# Editing an antibody against a Roadblock/LAMTOR2 protein

The target is a Roadblock/LAMTOR2 domain-containing protein from Chlorobiales: MRNFSEVISLFRGLPSVEGVLLIDSDGLTLVSSFSDKDAHIALSPTFHLLLDGMFKTLETIGESANQVCIVQDARVIFAIPVYDLILVVYSQKQYLAELQAKLHDTAAILQAIAKPNFQTT

The starting antibody Fv, numbered sequentially along each chain: VH: EVQLVESGGDLVKPGGSLKLSCAASGFTFDNAILSWVRQTPDKRLEWVATIRIDEDFKYYPDTVKGRFTISRDNAKNTLYLQMSSLKSEDTAMYYCTRSEFNERYFSSSFDYWGQGTSVTVSS VL: NIMMTQSPSSLAVSAGEKVTMNCKSSQSLYSYFFKRNKLAWYQQKPGQSPKLLIYWGSKRYSGVPDRFTGSGSGTDFTLTISSVQTEDLAVYYCHQRSALPPYTFGGGTKLEIK

Co-folded model of the target and the binder:
Amino acid sequence: MRNFSEVISLFRGLPSVEGVLLIDSDGLTLVSSFSDKDAHIALSPTFHLLLDGMFKTLETIGESANQVCIVQDARVIFAIPVYDLILVVYSQKQYLAELQAKLHDTAAILQAIAKPNFQTT
Amino acid sequence: EVQLVESGGDLVKPGGSLKLSCAASGFTFDNAILSWVRQTPDKRLEWVATIRIDEDFKYYPDTVKGRFTISRDNAKNTLYLQMSSLKSEDTAMYYCTRSEFNERYFSSSFDYWGQGTSVTVSS
Amino acid sequence: NIMMTQSPSSLAVSAGEKVTMNCKSSQSLYSYFFKRNKLAWYQQKPGQSPKLLIYWGSKRYSGVPDRFTGSGSGTDFTLTISSVQTEDLAVYYCHQRSALPPYTFGGGTKLEIK
Repeated sequence: MRNFSEVISLFRGLPSVEGVLLIDSDGLTLVSSFSDKDAHIALSPTFHLLLDGMFKTLETIGESANQVCIVQDARVIFAIPVYDLILVVYSQKQYLAELQAKLHDTAAILQAIAKPNFQTT
Repeated sequence: EVQLVESGGDLVKPGGSLKLSCAASGFTFDNAILSWVRQTPDKRLEWVATIRIDEDFKYYPDTVKGRFTISRDNAKNTLYLQMSSLKSEDTAMYYCTRSEFNERYFSSSFDYWGQGTSVTVSS
Repeated sequence: NIMMTQSPSSLAVSAGEKVTMNCKSSQSLYSYFFKRNKLAWYQQKPGQSPKLLIYWGSKRYSGVPDRFTGSGSGTDFTLTISSVQTEDLAVYYCHQRSALPPYTFGGGTKLEIK
């Protein structure tokens, strides 16, 4: 896989996936699978602020997390950090276990694309 | 070797138009976030435009929104800035910049800058 | 918009002296999600384009000498040069890239060598 735009294709095998976003370190959408990009452009900056607020609260009470899952009536929204990117996936709720395995594999692929610029000493 | 080479700067009259180009080499262009940053005569730096990897995502400050259009041609490894309705306050050195995604640079900081191209807007 | 204020606007020191310059933002630049400050420092030598020195508030960019140290968090940031060299004559800019554009620069601190 050559670039981050191809991340969307990694989810074609999961019929429950409703949408995929990559959000950059500035909280702005890098890639989106949604046809209505304007709606999800407005969401991504607010979503970054939401995640910061959640992690601030966790830190205040001495807790930590390495991903976020928002569970709705029929849908789940995952947010996973991959370096300074946020992988966001919208999925039907009943496919949660399959989704978590796919998110792990996708994060590994994104890390390979973003490989370090440094040489080992 | 990373290189960013701007061109197209010129002397133009207020209300005129100009298209800047930035030729890039030495990195994976398709995976880079690209920006234009300008330096006014008083040496202040101002962010002008950013284009994401998905070229539909373009961002501008209010000072240039509606007048400037950033674009990229990934097949030619070239970034563009189309400027219209130019004003005297657009007079600046225009720099092409890169923010590449890797473990060290995911802060979206401008890790490489070109040499700049000079735009002067005067009567 | 996040306002970035640098101080002092200029200073002059002798080679070998320690220099401290400050950058203040009107809003916190700390990301609790990424656990990083969204602040960078740039050096612009006379007649040159800016070059990245520090990102994430305190991380040195590749090839930047150890005498350059970024510190601070949230709204208050400091660039320190532990022993100034003659080649450090430049204007230094801080820059923020928080979650909301516009991405703004400080007005710069001009460093002169006596």

All structures and binding outcomes here are predictions, with no affinity measurements behind them.

## Heavy CDR3 and the light CDR1 pocket

The first variant changes heavy serine 108 to alanine and is expected to leave affinity about the same. Serine hydrogen-bonds to target Ser25, whereas alanine only grazes target Asp26. That bond seems dispensable here, and the starting design remains the baseline.

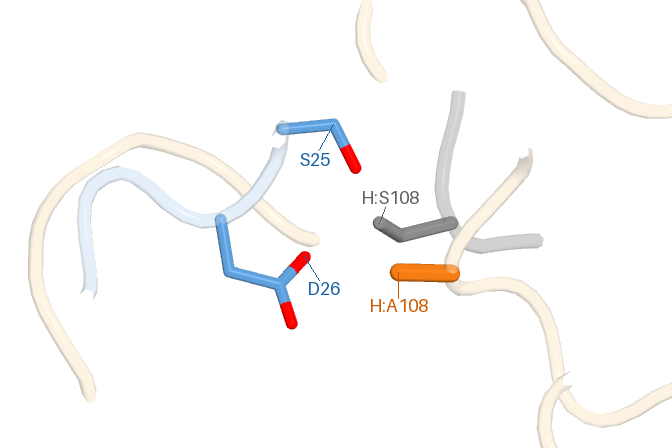
Heavy serine 108 (old side chain, gray) to alanine (new, orange), beside target Ser25 and Asp26 (blue). In every panel, a dashed line is a polar contact in that particular model; the text counts only contacts that most of the models share.

Changing light phenylalanine 33 to leucine is expected to enhance affinity. Leucine keeps the backbone hydrogen bond to target Asp52 and still nestles against target Phe55, Pro81 and Ile86, though it no longer reaches Leu51. Nearby, light Lys35 gains a salt bridge with target Glu59. A smaller, branched side chain may fit this hydrophobic pocket more comfortably than a ring. This variant becomes the baseline.

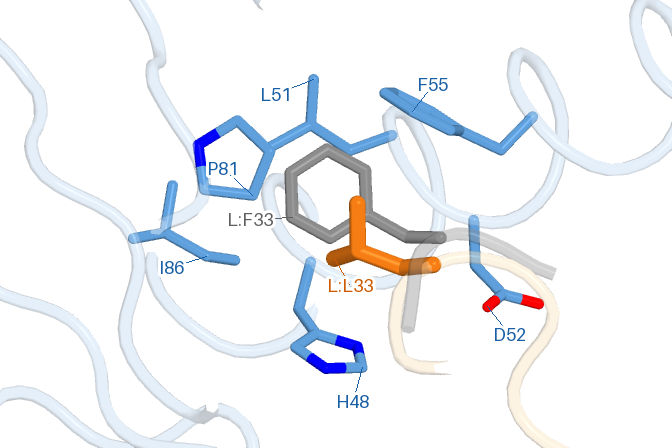
Light phenylalanine 33 to leucine, among target Leu51, Asp52, Phe55, Pro81 and Ile86.

Next come heavy glutamate 100 to glycine and heavy asparagine 102 to serine, with little change in expected affinity. Glu100 has no lasting contact with the target, and Asn102 only brushes target Arg2. Neither replacement engages the target, so there seems little to gain or lose. The baseline stays.

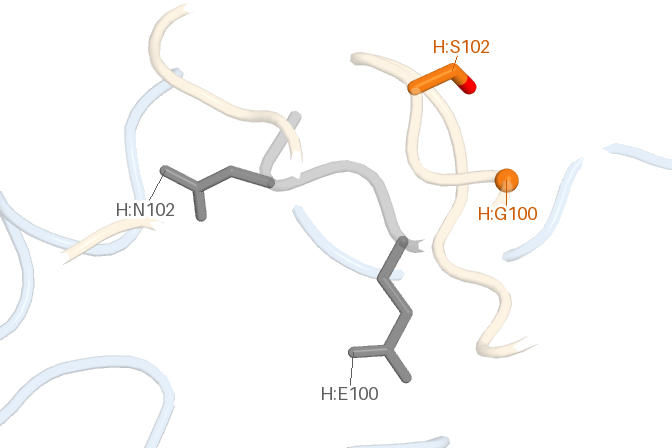
Heavy glutamate 100 to glycine and asparagine 102 to serine, with the old binder overlaid on the new pose and no target residue close enough to draw.

Heavy glutamate 100 to isoleucine, paired with heavy tyrosine 105 to lysine, is also expected to leave affinity unchanged. Position 100 still makes no stable contact. Lysine gives up the tyrosine's packing against target Pro116 and Asn117, but heavy Arg104 now meets Asn117 and heavy Phe101 reaches target Phe4, which may compensate. Neither edit is kept.

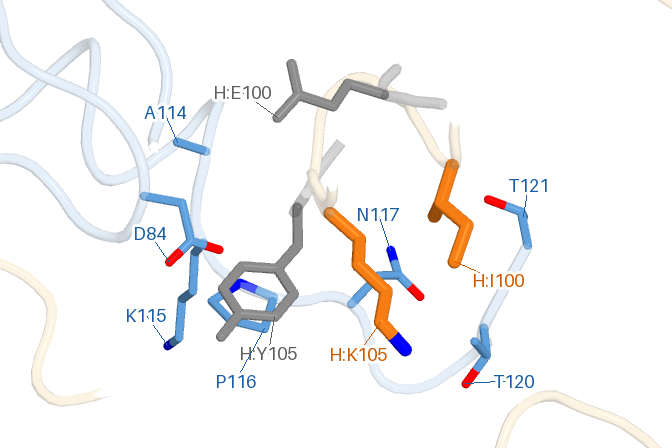
Heavy glutamate 100 to isoleucine and tyrosine 105 to lysine, with target residues including Pro116 and Asn117.

Combining heavy tyrosine 105 to asparagine with light leucine 33 to tyrosine is expected to reduce affinity. Asn105 loses target Pro116 and barely reaches Asn117. Tyr33 keeps the backbone bond to target Asp52 but returns a ring to the pocket, now with a hydroxyl that may be costly to bury. Since losing Tyr105 is tolerated in the preceding variant, the pocket edit is the likelier cause, though it is not isolated. The baseline holds.

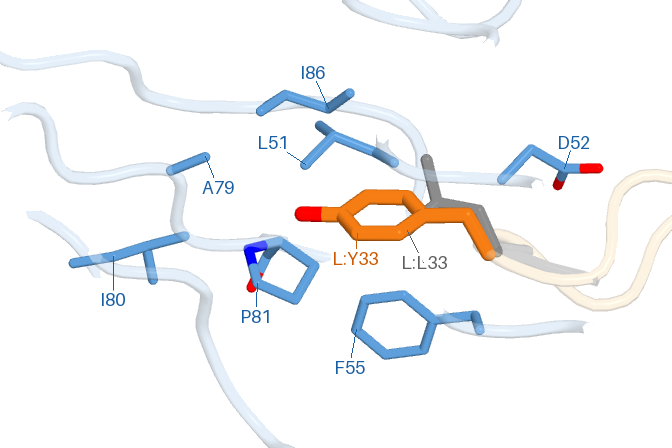
Light leucine 33 to tyrosine, near target Leu51, Phe55, Pro81 and Ile86.

With heavy serine 107 to threonine and light leucine 33 to glutamate, a large reduction in affinity is expected. Neither residue at 107 holds a target contact. Glu33 gains a hydrogen bond to target His48, but places a negative charge beside target Asp52 and loses the packing against Pro81 and Ile86. Repulsion and a poorly filled pocket plausibly outweigh the new bond, and both edits are dropped.

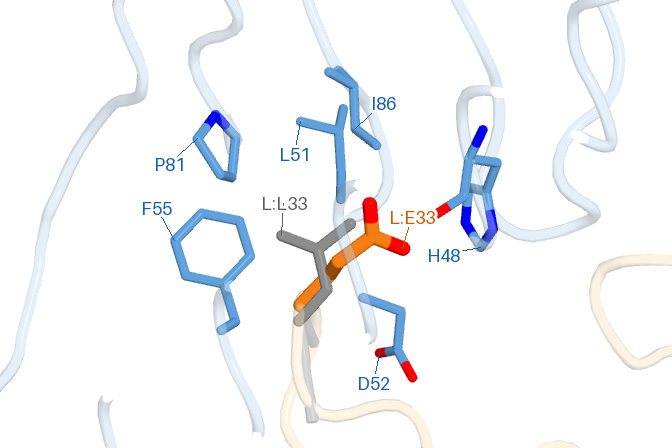
Light leucine 33 to glutamate, near target His48, Asp52, Pro81 and Ile86.

## The light loops and heavy CDR2

Light leucine 33 to arginine, together with light tyrosine 103 to glycine, is expected to reduce affinity sharply. The complex cannot be modelled reliably, so there are no new contacts to interpret. In the baseline, which stays, Leu33 occupies a largely nonpolar pocket, while Tyr103 rests on target Leu28 and hydrogen-bonds to the backbone of target Asp26. Burying a charge or removing that ring could each be damaging.

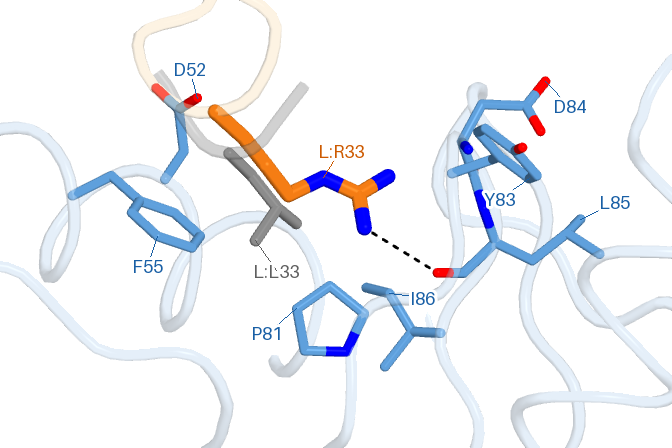
Light leucine 33 to arginine, with target Asp52, Phe55, Pro81 and Ile86 among the residues drawn.

Another variant takes light serine 31 to tyrosine and light arginine 36 to asparagine, and is expected to reduce affinity. Tyr31 leans on target His48 and Asp52 but lacks serine's hydrogen bond to Asp52. Asn36 loses arginine's salt bridge with target Asp84, and heavy CDR2 also lets go of target Lys37. Added bulk apparently cannot replace these interactions, and the baseline is unchanged.

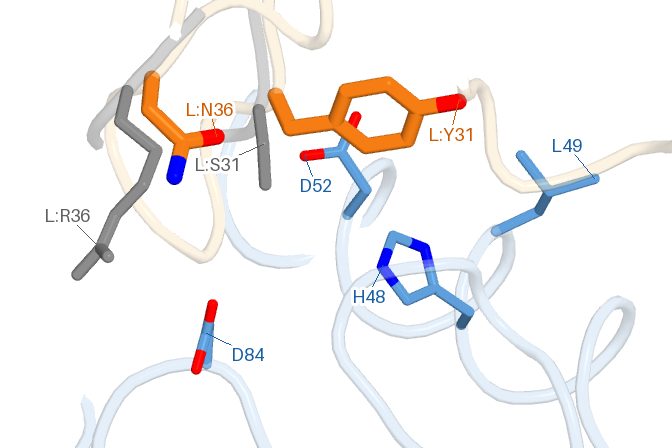
Light serine 31 to tyrosine and arginine 36 to asparagine, with target His48, Leu49, Asp52 and Asp84.

Heavy arginine 52 to methionine and light leucine 100 to alanine are together expected to enhance affinity. Arg52 forms a salt bridge with target Asp24 and touches Leu28; methionine gives up the bridge and lies along target Leu28, Thr29 and Leu30. A flexible, nonpolar chain may suit those leucines better. Light position 100 meanwhile moves its contact from target Leu49 to Pro45. Either edit could be responsible, and both enter the baseline.

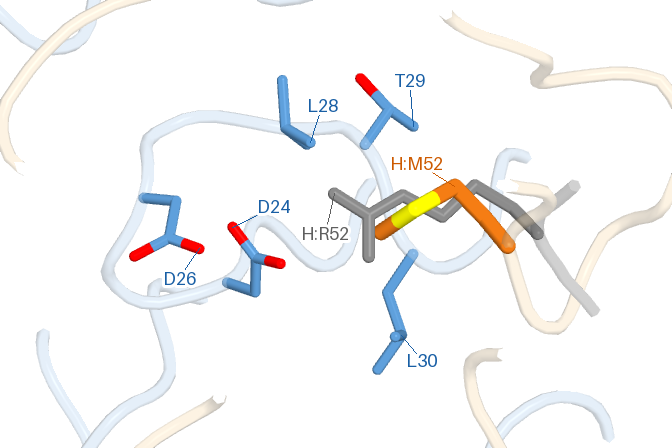
Heavy arginine 52 to methionine, beside target Asp24, Asp26, Leu28, Thr29 and Leu30.

## The CDR3 loops and the surface around target Asp26

Three edits now come together: heavy asparagine 102 to threonine, light serine 98 to glycine and light tyrosine 103 to phenylalanine. They are expected to enhance affinity greatly. Thr102 packs against target Phe4, which asparagine only skims. Phe103 keeps target Leu28 and adds packing against Asp26, while position 98 trades a glancing contact with target His48 for one with Leu49.

The antibody also shifts its position. Heavy Tyr59 reaches target Pro45 and heavy Phe101 reaches Thr120, while heavy Ile33 and Asp54 release target Leu30. Heavy Glu100 ends up near the like charge of target Asp26. The gain may reflect this whole rearrangement and cannot be assigned to one edit. All three join the baseline.

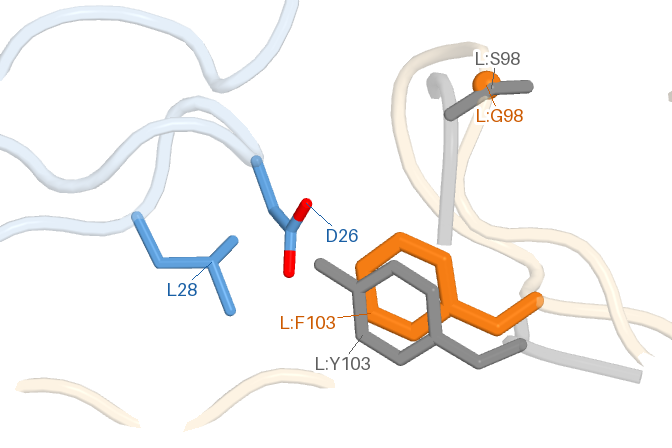
Light tyrosine 103 to phenylalanine and serine 98 to glycine, with target Asp26 and Leu28.

Changing heavy threonine 102 to serine and heavy arginine 104 to lysine is expected to reduce affinity substantially. Serine lacks threonine's methyl group and loses target Phe4. Arg104 uses its backbone to hydrogen-bond with target Arg2 and Asn117 and also lies against Thr120 and Thr121, whereas lysine merely brushes target Pro116. Even chemically conservative edits can apparently unseat this loop, and neither is kept.

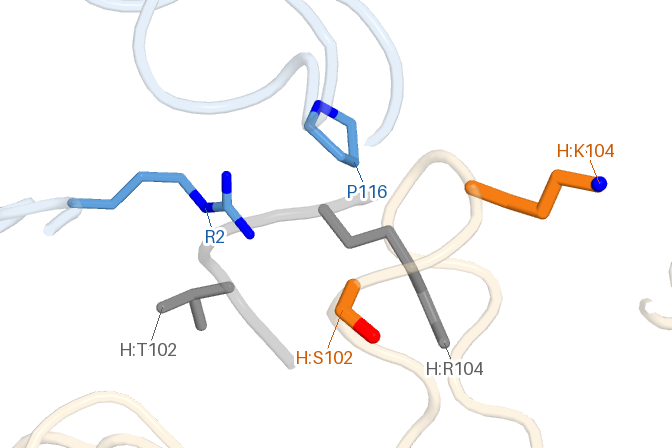
Heavy threonine 102 to serine and arginine 104 to lysine, near target Arg2 and Pro116, with the old binder overlaid on the new pose.

For heavy aspartate 56 to tryptophan, heavy arginine 104 to serine and heavy serine 108 to arginine, the expected result is much reduced affinity. Trp56 still touches target Lys37 but cannot form aspartate's salt bridge. Ser104 keeps none of arginine's contacts. Arg108 loses serine's hydrogen bond to target Asp26 and makes only marginal contacts, forming no salt bridge despite the acidic surroundings. Each loss could contribute, and the baseline stands.

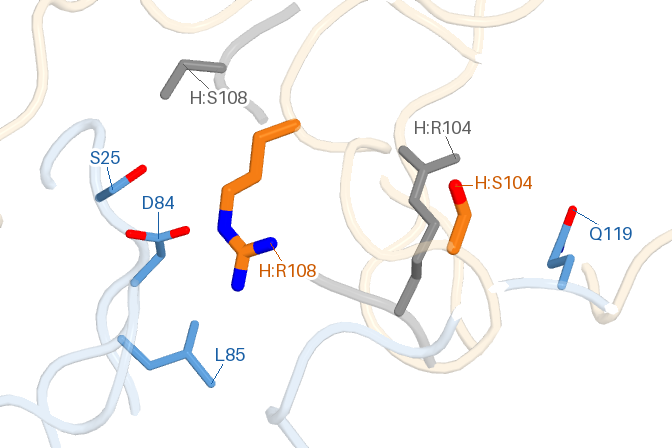
Heavy serine 108 to arginine and arginine 104 to serine, near target Ser25, Asp84, Leu85 and Gln119, with the old binder overlaid on the new pose.

Heavy threonine 102 to leucine, heavy phenylalanine 106 to leucine and light phenylalanine 103 to tryptophan are jointly expected to reduce affinity steeply. Leu102 retains target Phe4 and adds a backbone hydrogen bond to Arg2, while Trp103 keeps target Leu28 but loses Asp26. Phe106 spans target Arg2, Phe4, Asp24, Leu30, Asp84 and Leu85, yet leucine holds none of them. Losing that broad ring is the likeliest cause, though it is not tested alone. The edits are discarded.

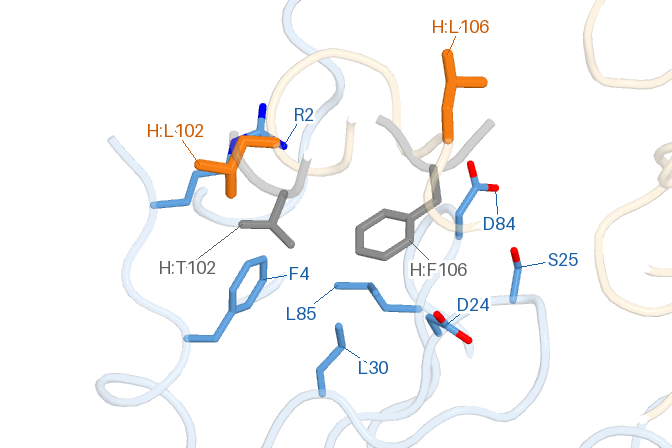
Heavy phenylalanine 106 to leucine and threonine 102 to leucine, among target Arg2, Phe4, Asp24, Leu30, Asp84 and Leu85.

A variant with heavy aspartate 56 to serine, heavy serine 108 to glycine and light lysine 38 to histidine is expected to reduce affinity greatly. Ser56 loses the salt bridge with target Lys37, and Gly108 the hydrogen bond to target Asp26. His38 still touches target Ser25, but lacks lysine's bond to that residue's backbone and its salt bridge with Asp26. Weaker charge pairing probably contributes, and the baseline is retained.

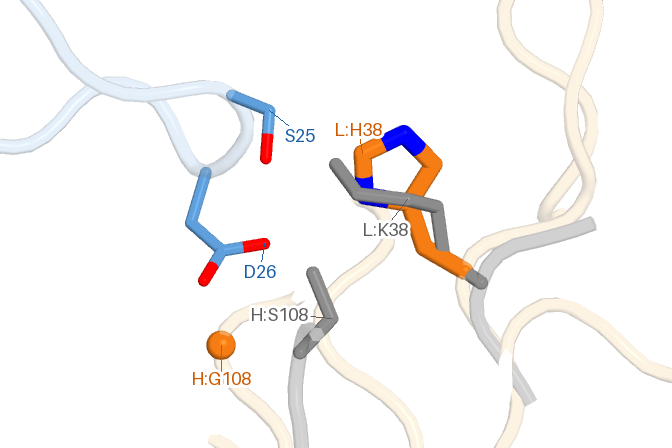
Light lysine 38 to histidine and heavy serine 108 to glycine, beside target Ser25 and Asp26.

## The whole interface

The best design carries heavy Met52 and Thr102 with light Leu33, Gly98, Ala100 and Phe103. Together these edits are expected to enhance affinity greatly over the start, and the interface is modelled with confidence.

Its sequence: VH: EVQLVESGGDLVKPGGSLKLSCAASGFTFDNAILSWVRQTPDKRLEWVATIMIDEDFKYYPDTVKGRFTISRDNAKNTLYLQMSSLKSEDTAMYYCTRSEFTERYFSSSFDYWGQGTSVTVSS VL: NIMMTQSPSSLAVSAGEKVTMNCKSSQSLYSYLFKRNKLAWYQQKPGQSPKLLIYWGSKRYSGVPDRFTGSGSGTDFTLTISSVQTEDLAVYYCHQRGAAPPFTFGGGTKLEIK

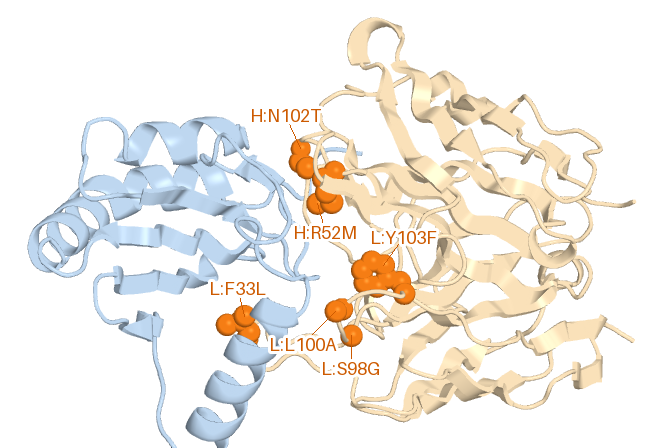
The final complex, with the target in pale blue, the binder in pale orange and side chains that differ from the start as orange spheres.

The predictions favor well-fitted nonpolar side chains: leucine at light 33 for the target's Phe55, Pro81 and Ile86 pocket, methionine at heavy 52 along target Leu28 to Leu30, and phenylalanine at light 103 and heavy 106. Heavy Thr102 and Arg104 engage the two ends of the target chain, and small residues are accommodated at light 98 and 100. Of these preferences, only leucine over phenylalanine at light 33 rests on an isolated edit.

Around that packing, the predictions favor keeping polar partners for the target's charges: heavy Asp54 and Asp56 for Lys37, light Lys38 and Arg97 for Asp26, and light Ser31 for Asp52. They argue against a ring or a charge at light 33, against shrinking heavy Arg104 or Phe106, and against removing those polar partners.